# Redesigning a minibinder against a KilA-N domain protein

The target is a KilA-N domain-containing protein from Bacteroidota, or possibly one domain of it: MEHIFQYNNQNITFQLGNGDVMVNATQMAKPFGKTTKDYLKTQSTNELLQALSSRRKILLTDLVVVTNGGSNPGTWMHEDIALDFAQWLSIDFKLWCND

The starting design is a 71-residue minibinder: DAEQARRFFDSVRREGVSVRRMSKIDKILLYLVMALGPDPNVPRSMADFASPRLRRALRRYAREVEEAQRQ

Structure prediction before any mutation:
Amino acid sequence: MEHIFQYNNQNITFQLGNGDVMVNATQMAKPFGKTTKDYLKTQSTNELLQALSSRRKILLTDLVVVTNGGSNPGTWMHEDIALDFAQWLSIDFKLWCND
Amino acid sequence: DAEQARRFFDSVRREGVSVRRMSKIDKILLYLVMALGPDPNVPRSMADFASPRLRRALRRYAREVEEAQRQ
């Protein structure tokens, strides 16, 4: 089941199901003019992905999914990675999360 | 902007919503409200997907934004 939040002709899409949520990270990044590629290439992100994969028993290919077709193409991130990505995008959000 | 973000997060705390007990979905919804700026339609559209306490905070914030924009 997909839910779409729209602002100024930009969509941010969630995919909800039993258990975990996937978020379209390409769409999340647009307001900040940043890219998922820059986030995913950092060593700290790769360490986080490995730790989540091991701890949660989730395949890396299920934590970060790239789609080129369909209604909402882009990089989709599992909610645990998406939350870290949001903190990477916005220092204000990161500070709030750490309160 | 930082002041608006702070006001929004304070409003959430007033509803008794703590960072430690928020679901990951709720936290992502709060990120979207902060990132997409002061548009009352954003928190309203999200309220249906939020936990009950966050829903009240989102609806209160939407009203505050509308009132500020009417001035």

The site is largely hydrophobic. The target's strands contribute F5, Y7, F14 and V21, and its helices add F32, A86, F93 and W96. The binder lays helix 2 across this surface, with helix 1 beside target W96 and helix 3 beside target F5 and Y7.

Nothing here is measured; every structure and outcome is computed. Each design is built from and compared with the best so far, called the reference.

## Design 1: Y31L

Q: With Y31L, would the binder hold the target more firmly?

A: No, it is predicted to hold about as firmly as before. Y31, in helix 2, hydrogen-bonds to the backbone of target M28 and rests against M28, F32, A86, L89, S90 and F93. Leucine keeps only F32, A86 and F93, which suggests that the hydroxyl and the ring's extra reach are dispensable. The start remains the reference.

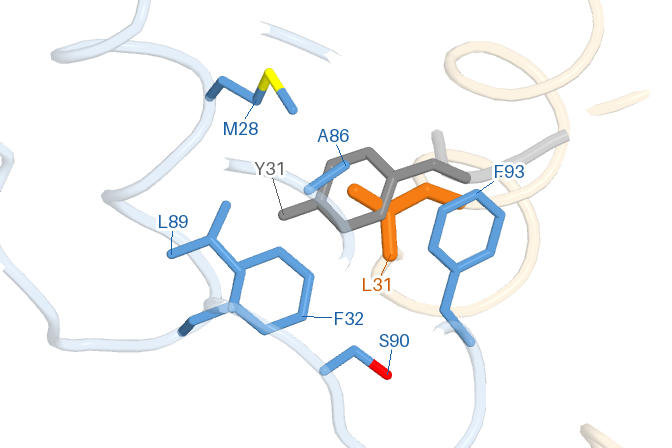
Y31L, with the old side chain in gray, the new one in orange, and target M28, F32, A86, L89, S90 and F93 in blue. Dashes in these pictures mark polar contacts in a single prediction; the text counts only contacts that most of the models share.

## Design 2: L29S

Q: Gain, loss or no change from L29S?

A: A predicted loss. L29, in helix 2, lies against target F5, and with serine there the binder cannot be placed reliably. A small polar side chain probably removes hydrophobic packing and supports the helix less well. Leucine stays.

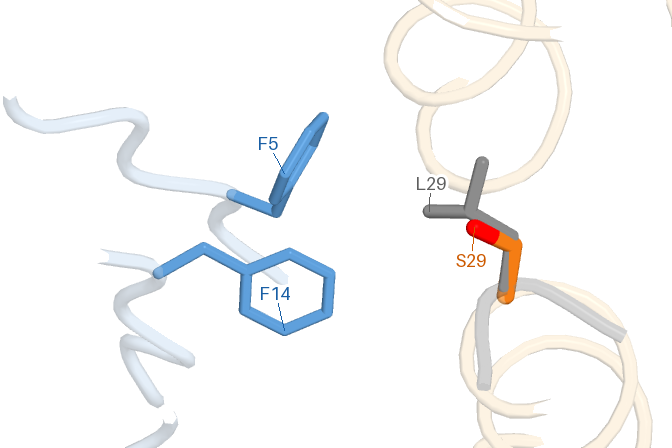
L29S beside target F5 and F14.

## Design 3: A35F

Q: What does A35F do to the strength of the complex?

A: It is predicted to weaken it. A35, in helix 2, sits against target F32, and the phenylalanine version finds no convincing binding mode. Space that suits a methyl group may be too tight for a ring, so alanine stays.

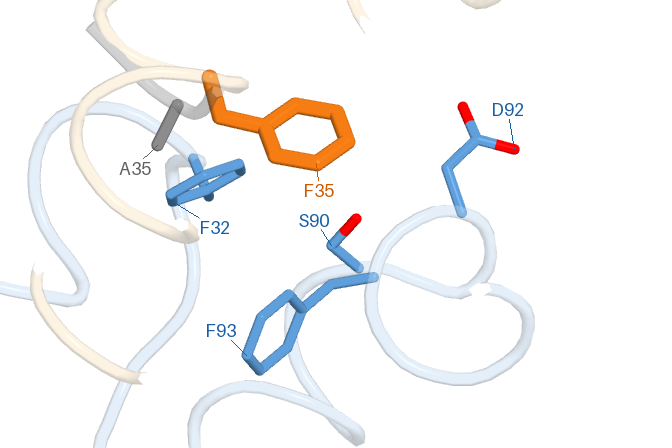
A35F near target F32, S90, D92 and F93.

## Design 4: L29F, Y31L and M34I

Q: If I introduce L29F, Y31L and M34I, what happens to binding?

A: Predicted binding stays put, and the reference is unchanged. Along helix 2, F29 keeps target F5 and adds F14, L31 again covers less than tyrosine, and I34 loses methionine's contact with target F93. Binder L36 also loses its backbone hydrogen bond to target Y7. Gains and losses may cancel, but this design cannot separate them.

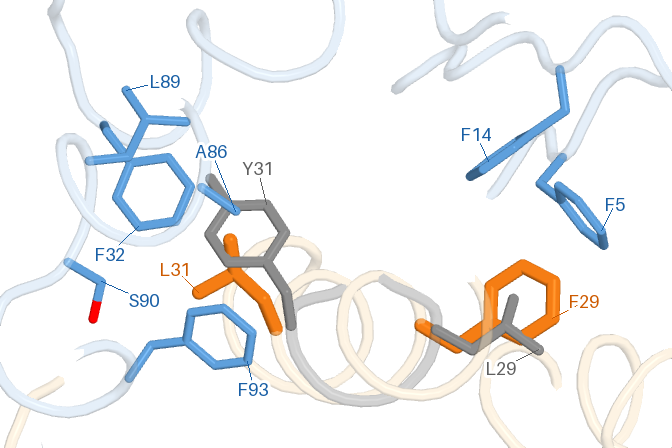
Y31L and L29F among target residues including F5, F14, F32 and F93.

## Design 5: K24F, F49I and A57K

Q: Should I expect K24F, F49I and A57K to boost binding?

A: Yes, a boost is predicted, and this becomes the reference. K24, in helix 2, forms a salt bridge with target D80 but also sits near a like charge. Phenylalanine trades these for packing against target F14, V21, V23, E79 and A82, a mostly nonpolar pocket.

In the loop after helix 3, I49 touches target H3 and F5, as F49 does in the start. Position 57, in helix 4, has no lasting contact either way. Elsewhere, binder V12 and R13 gain contact with target W96, while R13 loses its salt bridge to target D99. Filling the pocket is a plausible explanation, but the substitutions arrive together and none can take the credit here.

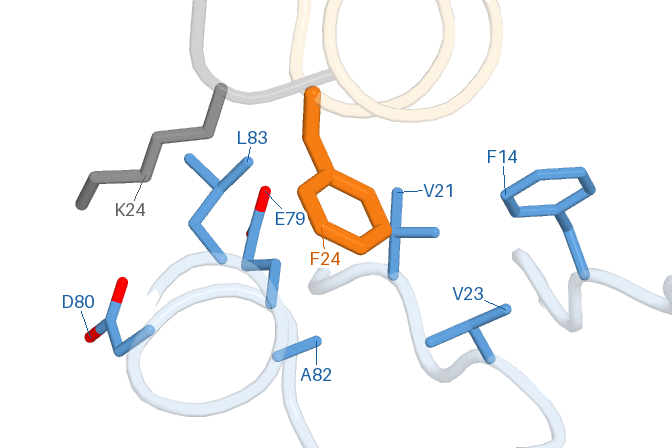
K24F with target F14, V21, V23, E79, D80, A82 and L83.

## Design 6: Y31L

Q: What does Y31L do to this reference's interaction with the target?

A: It tightens the predicted interaction and is carried forward. Leucine again gives up the hydrogen bond to target M28 and keeps F32, A86 and F93. This time binder I28 also gains contact with target M28, so the smaller side chain may let helix 2 settle better. A substitution that is neutral in one background can help in another.

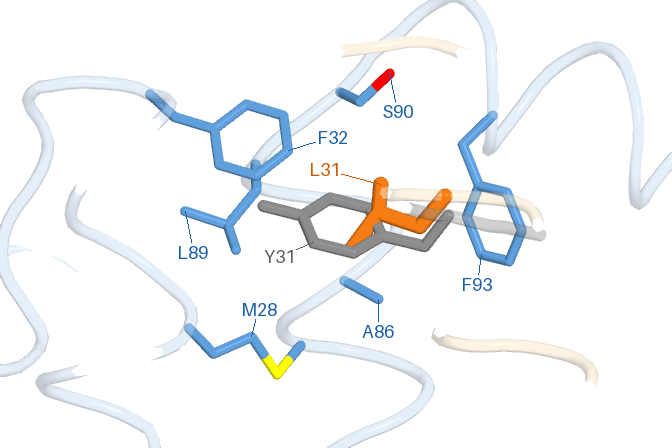
Y31L facing target M28, F32, A86, L89, S90 and F93.

## Design 7: K27L

Q: Would K27L give the binder a firmer hold?

A: No, the modelled hold is less firm, so lysine stays. Both side chains touch target L83 from helix 2, but with leucine, binder L36, S45 and I49 all lose target F5. The added hydrophobicity finds no new partner and seems to disturb packing farther away.

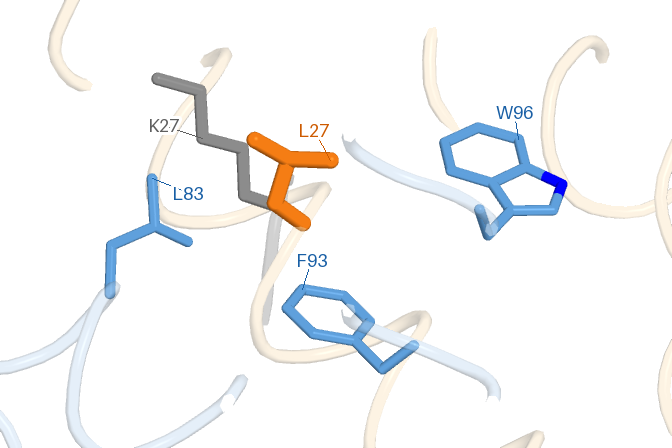
K27L near target L83, F93 and W96.

## Design 8: D1S

Q: Is D1S a gain, a loss or no change?

A: No change is predicted. Neither aspartate nor serine engages the target from the binder's N-terminus, so this charge probably matters little. The reference keeps D1.

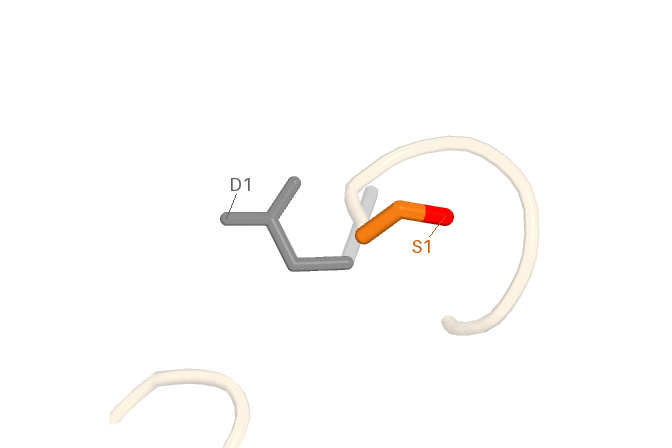
D1S, with no target residue close enough to draw.

## Design 9: I25V

Q: How does I25V affect the strength of the complex?

A: It weakens the modelled complex. I25, in helix 2, spans target F14 and V21, whereas valine, one carbon smaller, reaches only F14. Binder L36 and I49 also lose target F5. The extra reach appears to help seat the helix against the strands, and isoleucine stays.

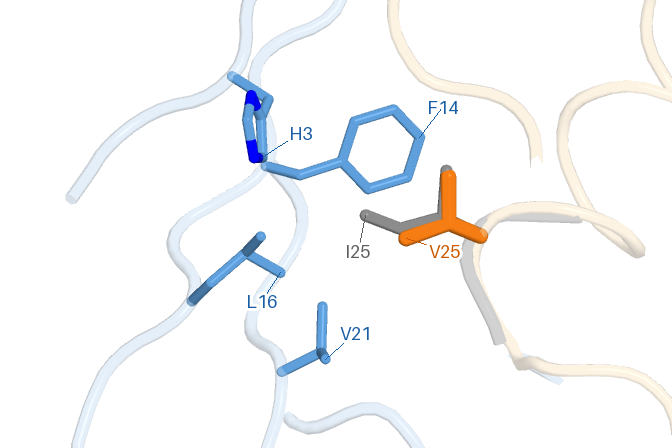
I25V beside target H3, F14, L16 and V21.

## Design 10: R59E

Q: Suppose I introduce R59E. What happens to binding?

A: Predicted binding increases, giving a new reference. Neither arginine nor glutamate has a stable target contact from this helix 4 position. Elsewhere, binder R13 gains packing with target D99 and a hydrogen bond to its backbone, while binder I49 loses target F14. The charge reversal may act indirectly; the contacts do not show how.

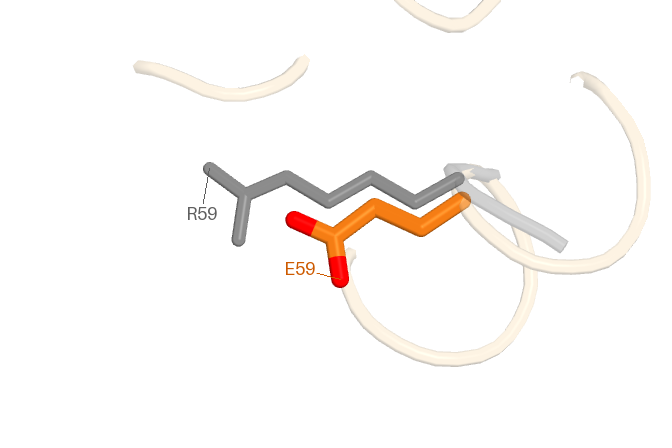
R59E, with no target residue in drawing range.

## Design 11: S11A

Q: Is S11A likely to boost binding?

A: No, expect a steep decline. S11, in helix 1, has no regular partner on the target, and alanine only grazes target H3. Yet the binder shifts: its F8 meets target H3, I4 and F5, while its F9 and V12 leave target W96 and its R13 loses the hydrogen bond there. The new contacts apparently cannot replace the old ones. Serine stays.

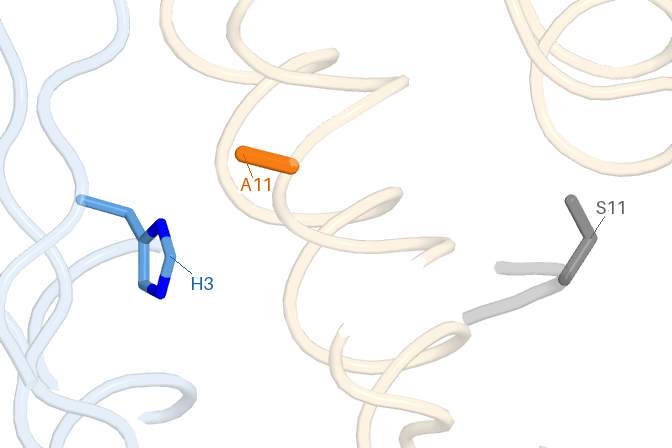
S11A near target H3, with the old binder laid onto the new pose.

## Design 12: L29S

Q: What does L29S do to the interaction in the current reference?

A: It greatly loosens the predicted interaction and is dropped. Here neither leucine nor serine holds a target contact, yet binder D39 loses its hydrogen bond to target Y7 and binder I49 loses target F5. Since serine hurts in both backgrounds, a bulky hydrophobic residue may be supporting the binder's own fold.

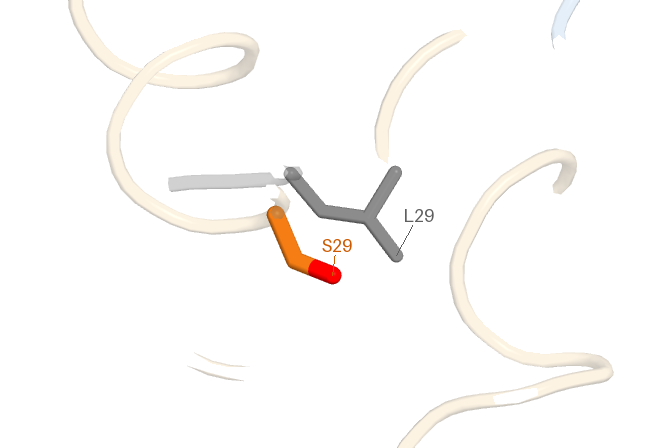
L29S, with no target residue near enough to show.

## Design 13: V12K

Q: Would a binder carrying V12K hold on more firmly?

A: No, far less firmly, according to the prediction. V12, in helix 1, rests against target W96, and the lysine version has no dependable placement on the target. A long, charged side chain probably fits this nonpolar contact poorly. Valine stays.

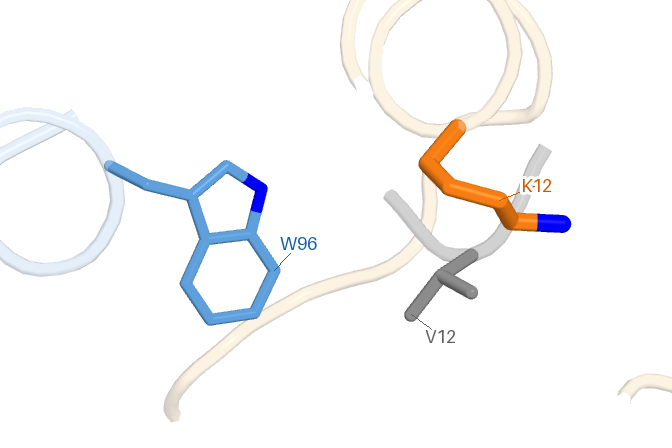
V12K beside target W96.

## Design 14: V42D

Q: Does V42D bring a gain, a loss or no change?

A: A large predicted loss. V42, in helix 3, lies against target Y7, a contact that aspartate gives up. Binder G37 gains a backbone hydrogen bond to that tyrosine, but binder I25 loses target V21 and binder L36 loses target F5. A carboxylate is probably a poor partner for the aromatic ring, and valine stays.

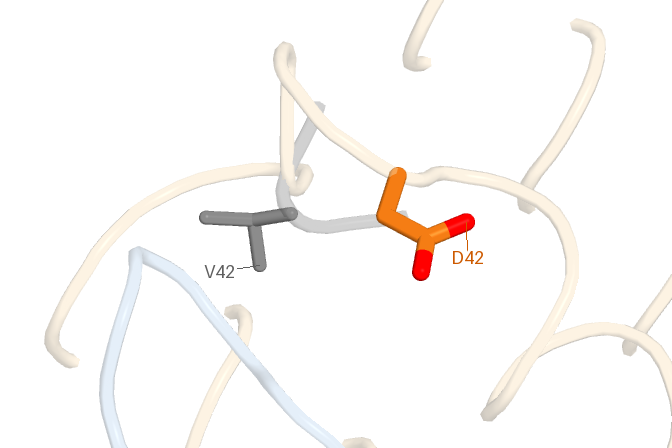
V42D, with the old binder laid onto the new pose and no target residue close enough to draw.

## Design 15: F24W

Q: What does F24W do to the strength of the complex?

A: It is predicted to weaken it sharply. F24 occupies the pocket formed by target F14, V21, V23, E79 and A82, while tryptophan yields no trustworthy arrangement of the complex. The double ring is probably too large for the space. Phenylalanine stays.

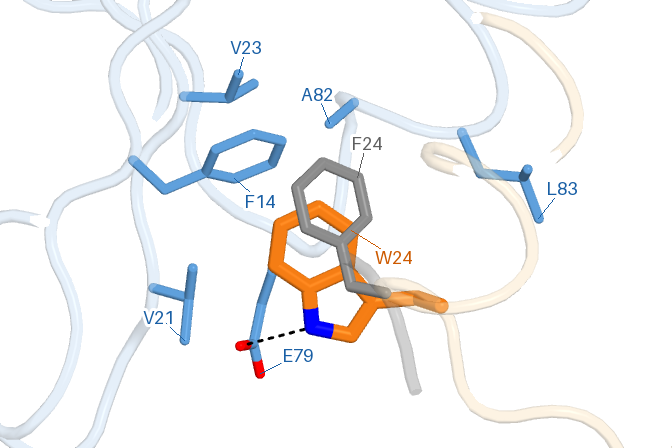
F24W with target F14, V21, V23, E79, A82 and L83.

## Design 16: I49F

Q: What happens to binding if I introduce I49F?

A: Predicted binding falls steeply, so isoleucine stays. Restoring the loop's original phenylalanine keeps target H3 and F5 and adds I4. However, binder I25 loses target V21, binder L36 loses target F5, and binder D39 loses its hydrogen bond to target Y7. The ring seems to gain local contact at the expense of the wider fit, which hints that F49I contributes in design 5.

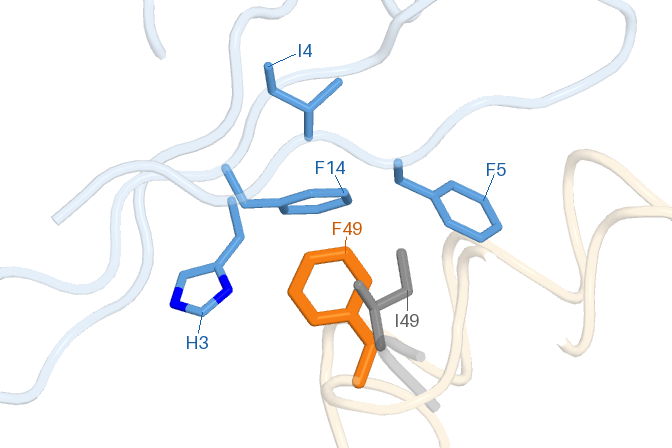
I49F beside target H3, I4, F5 and F14.

## The resulting binder

The best overall is design 10, which carries K24F, Y31L, F49I, A57K and R59E: DAEQARRFFDSVRREGVSVRRMSFIDKILLLLVMALGPDPNVPRSMADIASPRLRRKLERYAREVEEAQRQ

It is predicted to bind far better than the start, and its interface is modelled with confidence.

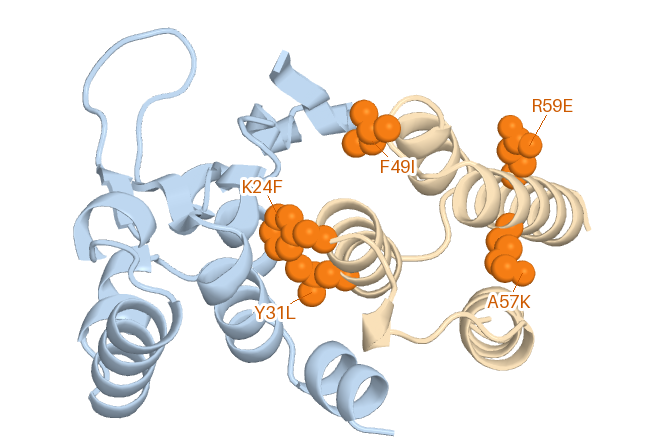
The final complex, with the target in pale blue, the binder in pale orange and the side chains that differ from the start as orange spheres.

## What this target wants

The predictions favor hydrophobic side chains of well-matched size along binder helix 2. That means phenylalanine at 24 and isoleucine at 25 against target F14 and V21, leucine at 31 against target F32, A86 and F93, and a small alanine at 35 beside target F32.

They also favor covering the aromatic residues on either flank. Binder F9, V12 and R13 gather around target W96, with R13 hydrogen-bonding to the target backbone. Binder L36, V42 and I49 supply aliphatic packing around target F5 and Y7, and binder D39 adds a hydrogen bond to that tyrosine.

They disfavor extra bulk at binder positions 24, 35 and 49, a shorter side chain at 25, leucine at 27, and the charges tried at 12 and 42. Even without lasting target contacts, binder S11, L29 and E59 fare better than the alternatives tried alone, so the predictions reward attention to the whole interface after every substitution.